Scientist: The target is pyridoxine/pyridoxamine 5'-phosphate oxidase: MPTADSSFDSTTDPAAMREQYRSESFTEDSLAADPMDQFAAWFRQVAAGGMLHEPNAMVVSTATPEGRPSSRTVLLKMYDTRGFVFFTNYGSRKGRELTANPYVSLLFPWHPLARQVIVTGTAARVAREETAGYFRTRPHGSQLGAWASDQSAVIGSREELTARYEELSARYPEGAKVPAPPHWGGFRVVPDTIEFWQGHENRLHDRLRYVREGGKDTGWRVERLCP

The starting minibinder is: SRYYRQAERAEREFNRMMRQARELLAELFSGENKELEELLVDAAEAYFDFMDVAMRAGDNVTDDQAAELDRLYARFRRLARRFEEEYRRQ

All structures and changes in binding here are computed predictions, not laboratory measurements.

The first step is E11S+D52H. Binder E11, on helix 1, forms a salt bridge with target R96, and binder D52, on helix 2, forms one with target R125. Is this variant worth synthesizing if I want tighter binding?

Colleague: No, it is predicted to bind far worse, with no reliable placement on the target. Removing acidic partners from those arginines is a plausible cause, though the edits' effects cannot be separated. The starting sequence remains the working design.

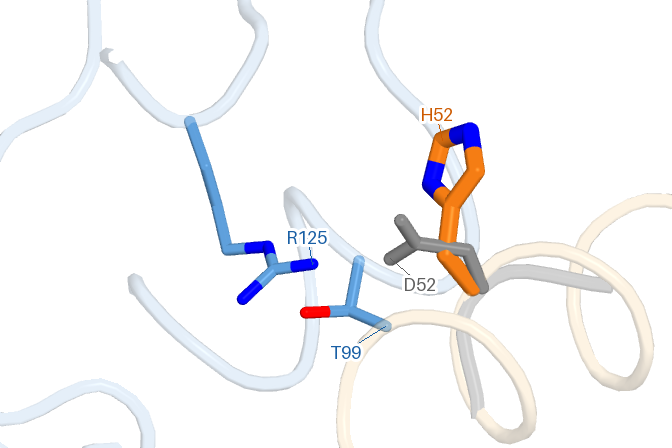
D52H beside target T99 and R125, with the old side chain gray, the new one orange and target residues blue. These views use one predicted model apiece and draw its polar contacts as dashes; the discussion ignores those that don't recur across predictions.

Scientist: Binder L28 only grazes target W147 and P179. Is binding diminished in the L28F variant?

Colleague: Yes, predicted binding falls sharply, and the bound arrangement becomes uncertain. A rigid aromatic ring may not fit where leucine does, even at a position with so little contact. Leucine stays.

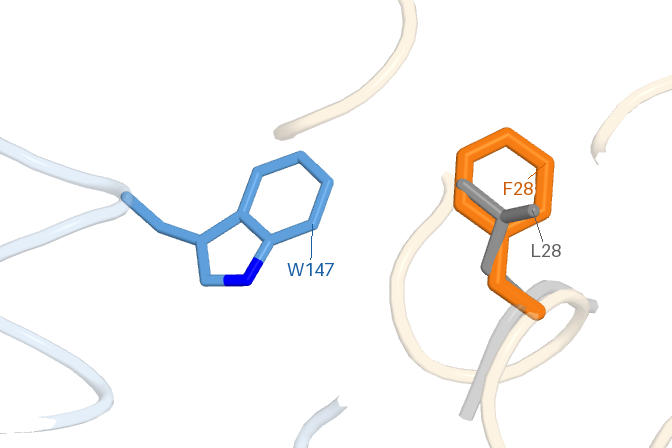
L28F beside target W147.

Scientist: V53, on binder helix 2, has no consistent contact with the target. Tell me plainly whether V53I helps or harms binding.

Colleague: It helps, according to the prediction, and joins the working design. Isoleucine makes no consistent target contact either, so the contacts do not explain the gain. Its extra carbon might improve packing within the binder.

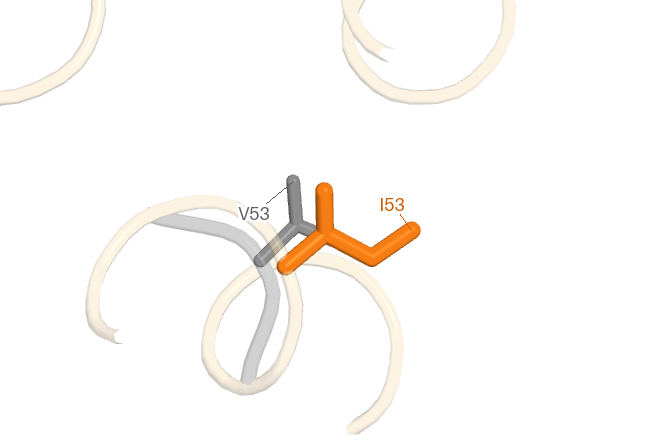
V53I, with no target residue near enough to be drawn.

Scientist: Binder F29 rests against target L144, W147, Y172, V178 and P179, while its neighbor S30 has no lasting contact. Predict the consequence of F29R+S30R for target engagement.

Colleague: Expect much weaker engagement than with the working design. No dependable binding geometry emerges. The likely problem is replacing an aromatic ring with a charged group against a hydrophobic patch, although S30R may contribute.

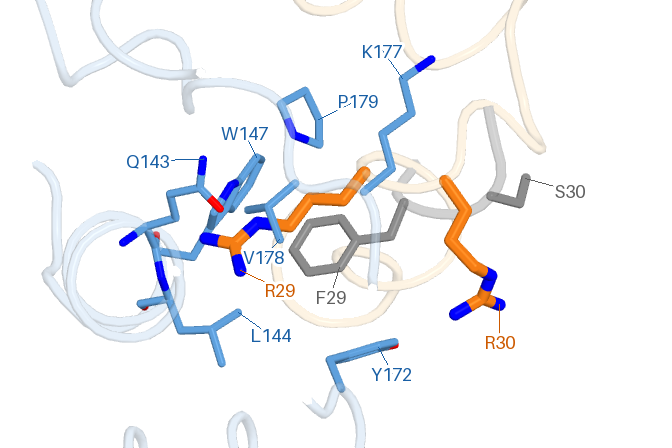
F29R+S30R overlaid on the working design's pose, near target L144, W147, Y172, V178 and P179.

Scientist: The backbone of binder A26 hydrogen-bonds to target Y172. Would A26P be worth making for tighter binding?

Colleague: No, its predicted binding is far worse, and its position on the target is unresolved. Proline lacks the amide hydrogen that a helix uses for its own bonding, so it probably distorts this part of helix 1.

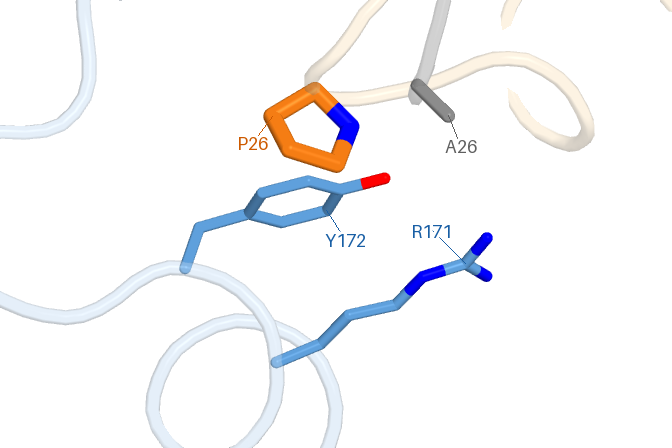
A26P overlaid on the working design's pose, beside target R171 and Y172.

Scientist: E11Q changes only the binder's salt-bridge partner for target R96. Does it diminish binding?

Colleague: Yes, greatly, in the prediction. Q11 holds no steady contact with the target, and the salt bridge from binder R22 to target D150 also disappears. Glutamine is nearly glutamate's shape but neutral, which suggests that the charge is what matters.

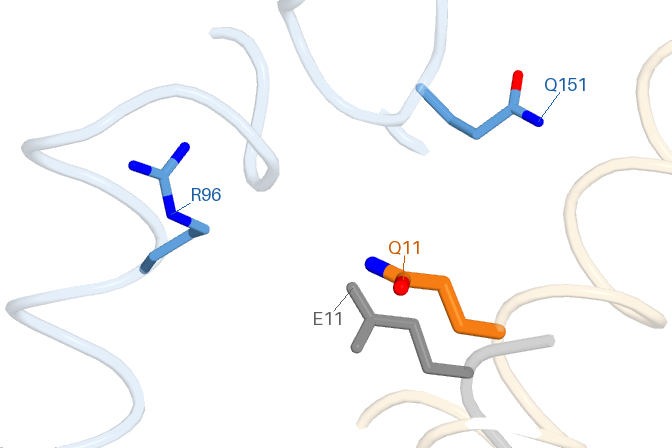
E11Q with target R96 and Q151.

Scientist: E11W puts a large aromatic group in place of that glutamate facing target R96. Does it help or harm?

Colleague: It harms predicted binding badly, leaving no trustworthy complex. Tryptophan can stack against arginine, but here that possibility apparently cannot substitute for the charge pair.

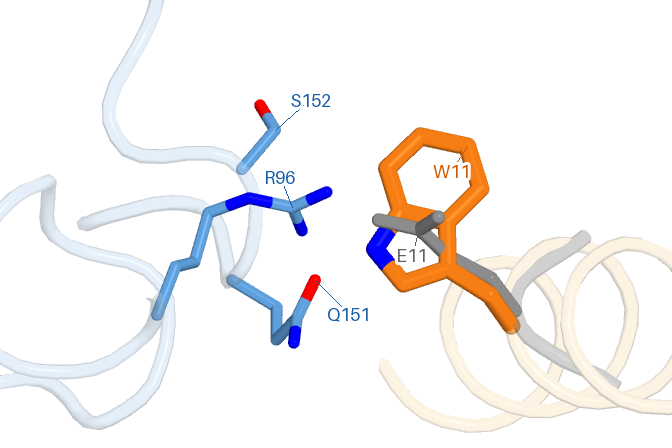
E11W superimposed on the working design's pose, with target R96, Q151 and S152.

Scientist: Binder R22 forms a salt bridge with target D150 but also lies near the like-charged target R164. Binder M51 just brushes target T99. What do you predict for engagement with R22M+M51R?

Colleague: Much weaker engagement is expected, and the binder cannot be placed with confidence. Methionine would relieve the repulsion but give up the salt bridge, while arginine at 51 might disturb local packing. Either edit could be responsible.

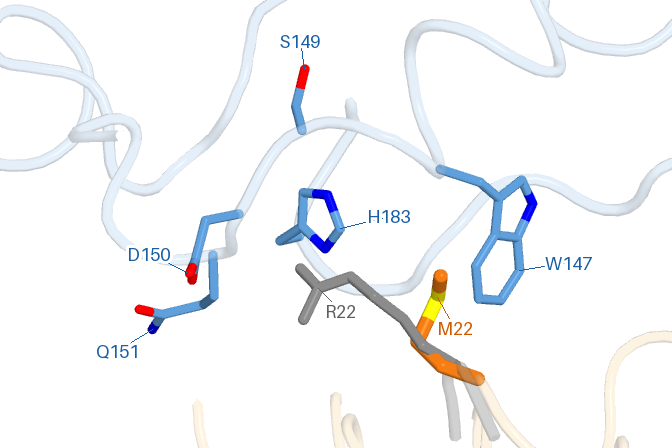
R22M among target W147, S149, D150, Q151 and H183.

Scientist: Binder F14 lies against target Q151. Binder F48 contacts target Y90, R125 and H183, and its backbone hydrogen-bonds to that arginine. Is F14Y+F48N worth synthesizing?

Colleague: No, it is predicted to bind far worse, with no clear docking arrangement. Tyrosine only adds a hydroxyl, whereas asparagine removes a broad packing surface. I suspect F48N more, but this step does not isolate it.

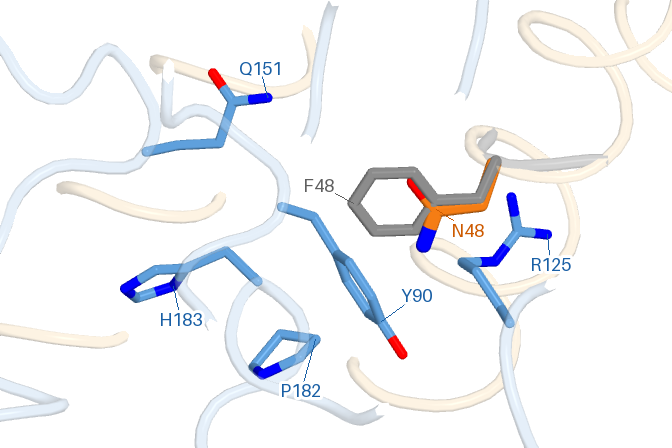
F48N overlaid on the working design's pose, with target Y90, R125, Q151, P182 and H183.

Scientist: A26T+L28Y changes the binder alanine whose backbone bonds to target Y172 and the leucine that skims target W147 and P179. Is binding diminished?

Colleague: Yes, the computed loss is large, and the new contacts cannot be read reliably. Tyrosine may share phenylalanine's difficulty fitting at 28. Threonine also favors helices less than alanine does, so both edits could carry a cost.

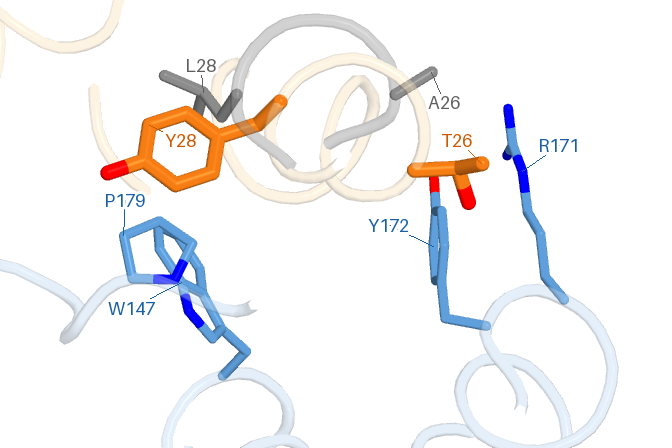
A26T+L28Y superimposed on the working design's pose, near target W147, R171, Y172 and P179.

Scientist: Take L28W alone, at that same light contact with target W147 and P179. Plainly, does it help or harm?

Colleague: It does considerable harm to predicted binding, and no convincing pose results. Phenylalanine, tyrosine and tryptophan at 28 all appear in much poorer variants, with tyrosine tested only in a pair. I infer that this position has little room for a ring.

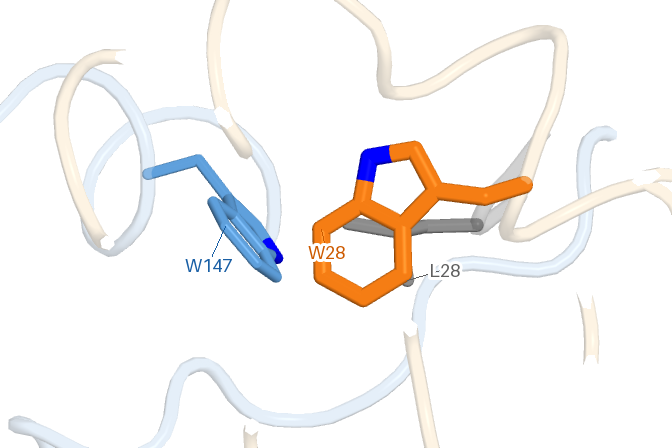
L28W overlaid on the working design's pose, beside target W147.

Scientist: Binder N15 makes glancing contact with target Q151, and binder F29 covers the hydrophobic patch around target W147 and Y172. Predict what N15D+F29P does to engagement.

Colleague: I expect far weaker engagement, as the prediction gives no settled placement. Proline removes the aromatic surface and may disrupt the end of helix 1. That could account for the loss, but the new charge at 15 cannot be excluded.

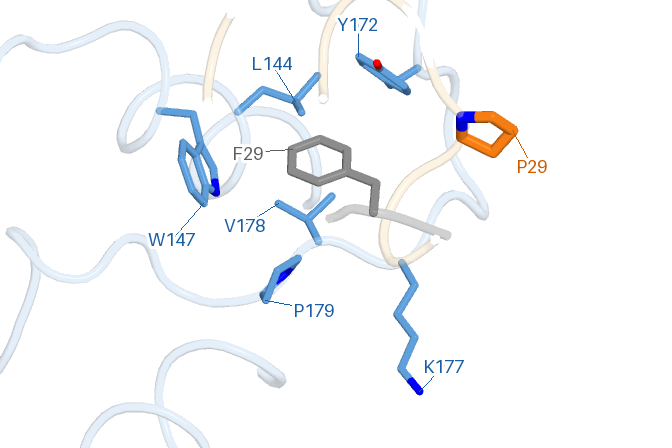
F29P overlaid on the working design's pose, with target L144, W147, Y172, V178 and P179.

Scientist: L40, on binder helix 2, sits against target P182. If I want a tighter binder, should I make L40R?

Colleague: No, modelled binding is far worse, and the complex is too uncertain to describe. The target's proline ring offers a nonpolar surface that suits leucine and probably does little to compensate for burying arginine's charge.

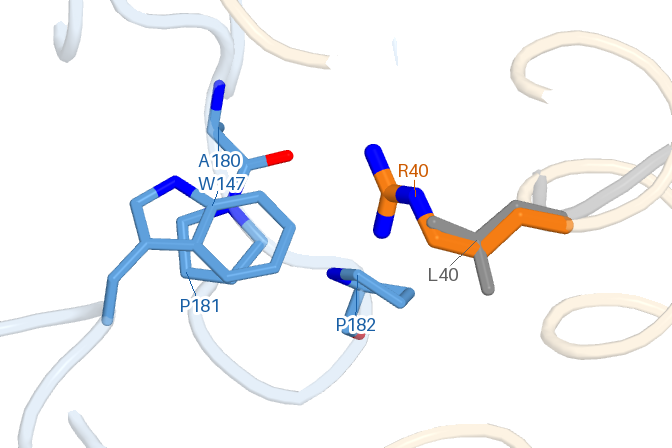
L40R superimposed on the working design's pose, near target W147, A180, P181 and P182.

Scientist: E11I swaps the binder glutamate paired with target R96 for a branched hydrophobic residue. Is binding reduced?

Colleague: Yes, a steep drop is predicted, without a dependable pose. Isoleucine cannot form a salt bridge, so this again fits a need for negative charge at 11.

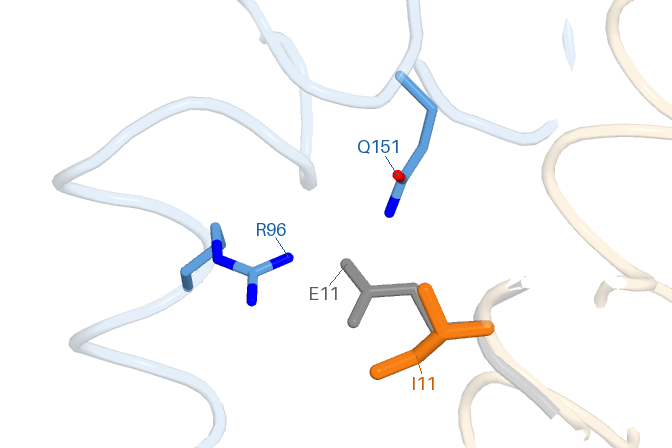
E11I overlaid on the working design's pose, with target R96 and Q151.

Scientist: Binder L25 nestles against target W147 and Y172. Tell me whether L25A helps or harms.

Colleague: It harms predicted binding, though less severely than the other losses so far. A25 still touches target Y172 but no longer reaches W147. Binder R22 gains packing against target A148, and binder L28 against target W147, yet these apparently do not replace leucine's lost hydrophobic surface. L25 stays.

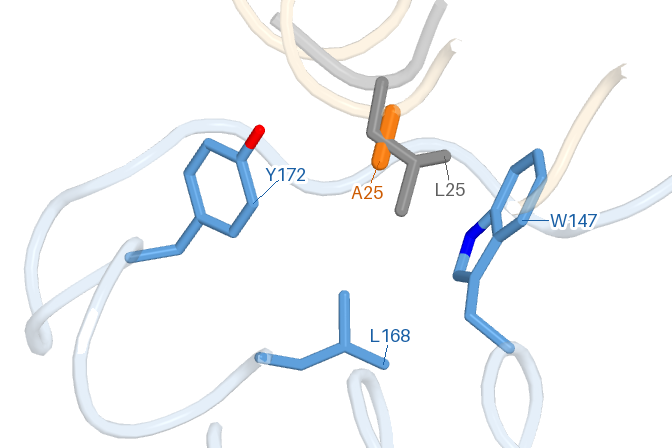
L25A with target W147, L168 and Y172.

Scientist: E11N replaces the binder's acidic partner for target R96 with a shorter, neutral amide. What consequence do you predict for engagement?

Colleague: Much weaker engagement is predicted. N11 merely brushes target Q151, and the salt bridge is gone. As with glutamine, polarity alone seems insufficient.

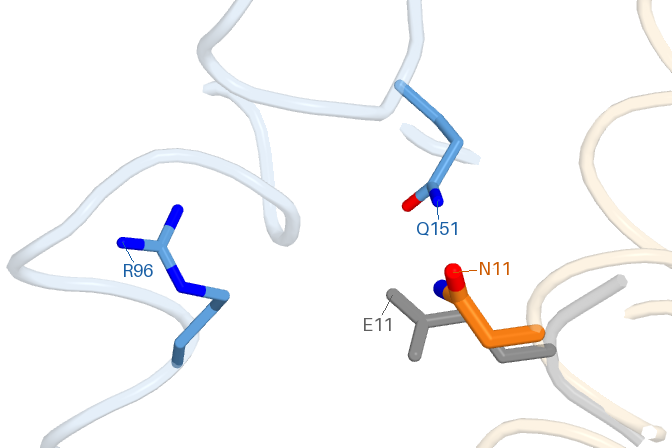
E11N with target R96 and Q151.

Scientist: Binder R22 pairs with target D150 close to target R164, and binder V41 leans on target R128. Is R22K+V41Y worth synthesizing for tighter binding?

Colleague: Yes, likely so. Predicted binding improves, and both edits enter the working design. K22 keeps the salt bridge, rests against target W147 and hydrogen-bonds to the backbones of target W147 and S149, though it remains near R164. Arginine makes those backbone bonds in the starting design, so they are not unique to lysine.

Y41 spans target R128, A180 and P182 and hydrogen-bonds to the A180 backbone. Elsewhere, binder M18 gains contact with target Q151, and binder D42 forms a salt bridge with target R128. Preserving the charge at 22 while extending the reach at 41 may explain the gain, but neither edit can be credited alone.

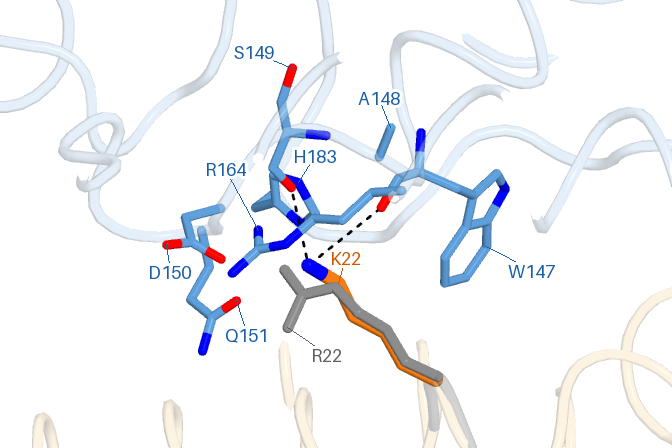
R22K among target W147, S149, D150 and R164.

Scientist: The backbone of binder N15 now hydrogen-bonds to target Q151. Binder R56 bonds to the backbones of target L98 and T99 and lies along T99, A100 and P102. Is binding diminished in N15T+R56D?

Colleague: Yes, predicted binding is greatly diminished, with no reliable bound arrangement. Aspartate lacks arginine's reach and cannot donate hydrogen bonds to backbone carbonyls, which may explain the loss. Threonine at 15 could also weaken helix 1. Neither edit is kept.

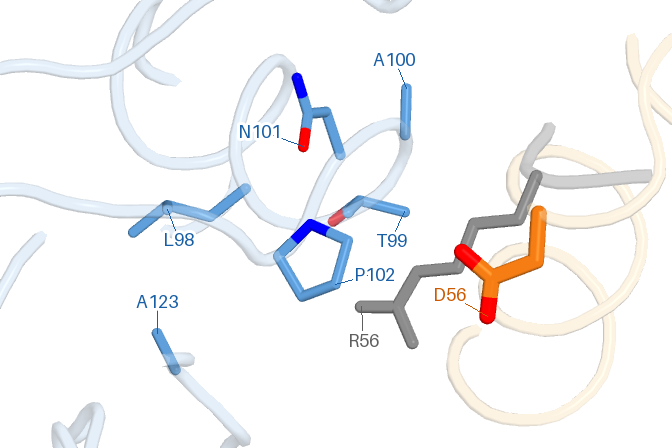
R56D overlaid on the working design's pose, near target L98, T99, A100 and P102.

Scientist: Which design ranks best overall?

Colleague: The one carrying R22K+V41Y+V53I. Its predicted binding is far better than that of the starting design, and its interface is modelled with confidence: SRYYRQAERAEREFNRMMRQAKELLAELFSGENKELEELLYDAAEAYFDFMDIAMRAGDNVTDDQAAELDRLYARFRRLARRFEEEYRRQ

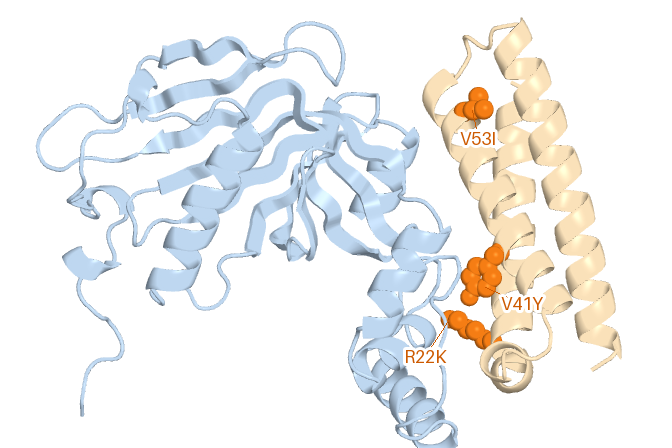
The final complex, with the target pale blue, the binder pale orange and the side chains changed by R22K+V41Y+V53I as orange spheres.

Scientist: So what does this target want from a binder?

Colleague: The predictions favor hydrophobic packing from both helices, supported by matched charges. Binder L25 and F29 supply substantial nonpolar side chains for the patch around target W147 and Y172. Binder M18, L40, Y41 and A44 gather around target P182, with the tyrosine also offering a hydrogen bond, and binder F48 sets a ring against target Y90, R125 and H183.

Acidic binder residues meet the target's arginines: E11 with R96, D42 and E45 with R128, and D49 and D52 with R125. The evidence is strongest for E11, where every replacement fares far worse. The favored design also has a positive residue at 22 for target D150 and a long hydrogen-bond donor at 56 for the target backbone at L98 and T99, although both positions are tested only in paired edits. Isoleucine is favored over valine at binder position 53 despite making no steady target contact.

On the binder, the predictions argue against neutralizing E11, shrinking L25, placing a ring at 28, introducing charge at the hydrophobic contacts or putting proline into helix 1.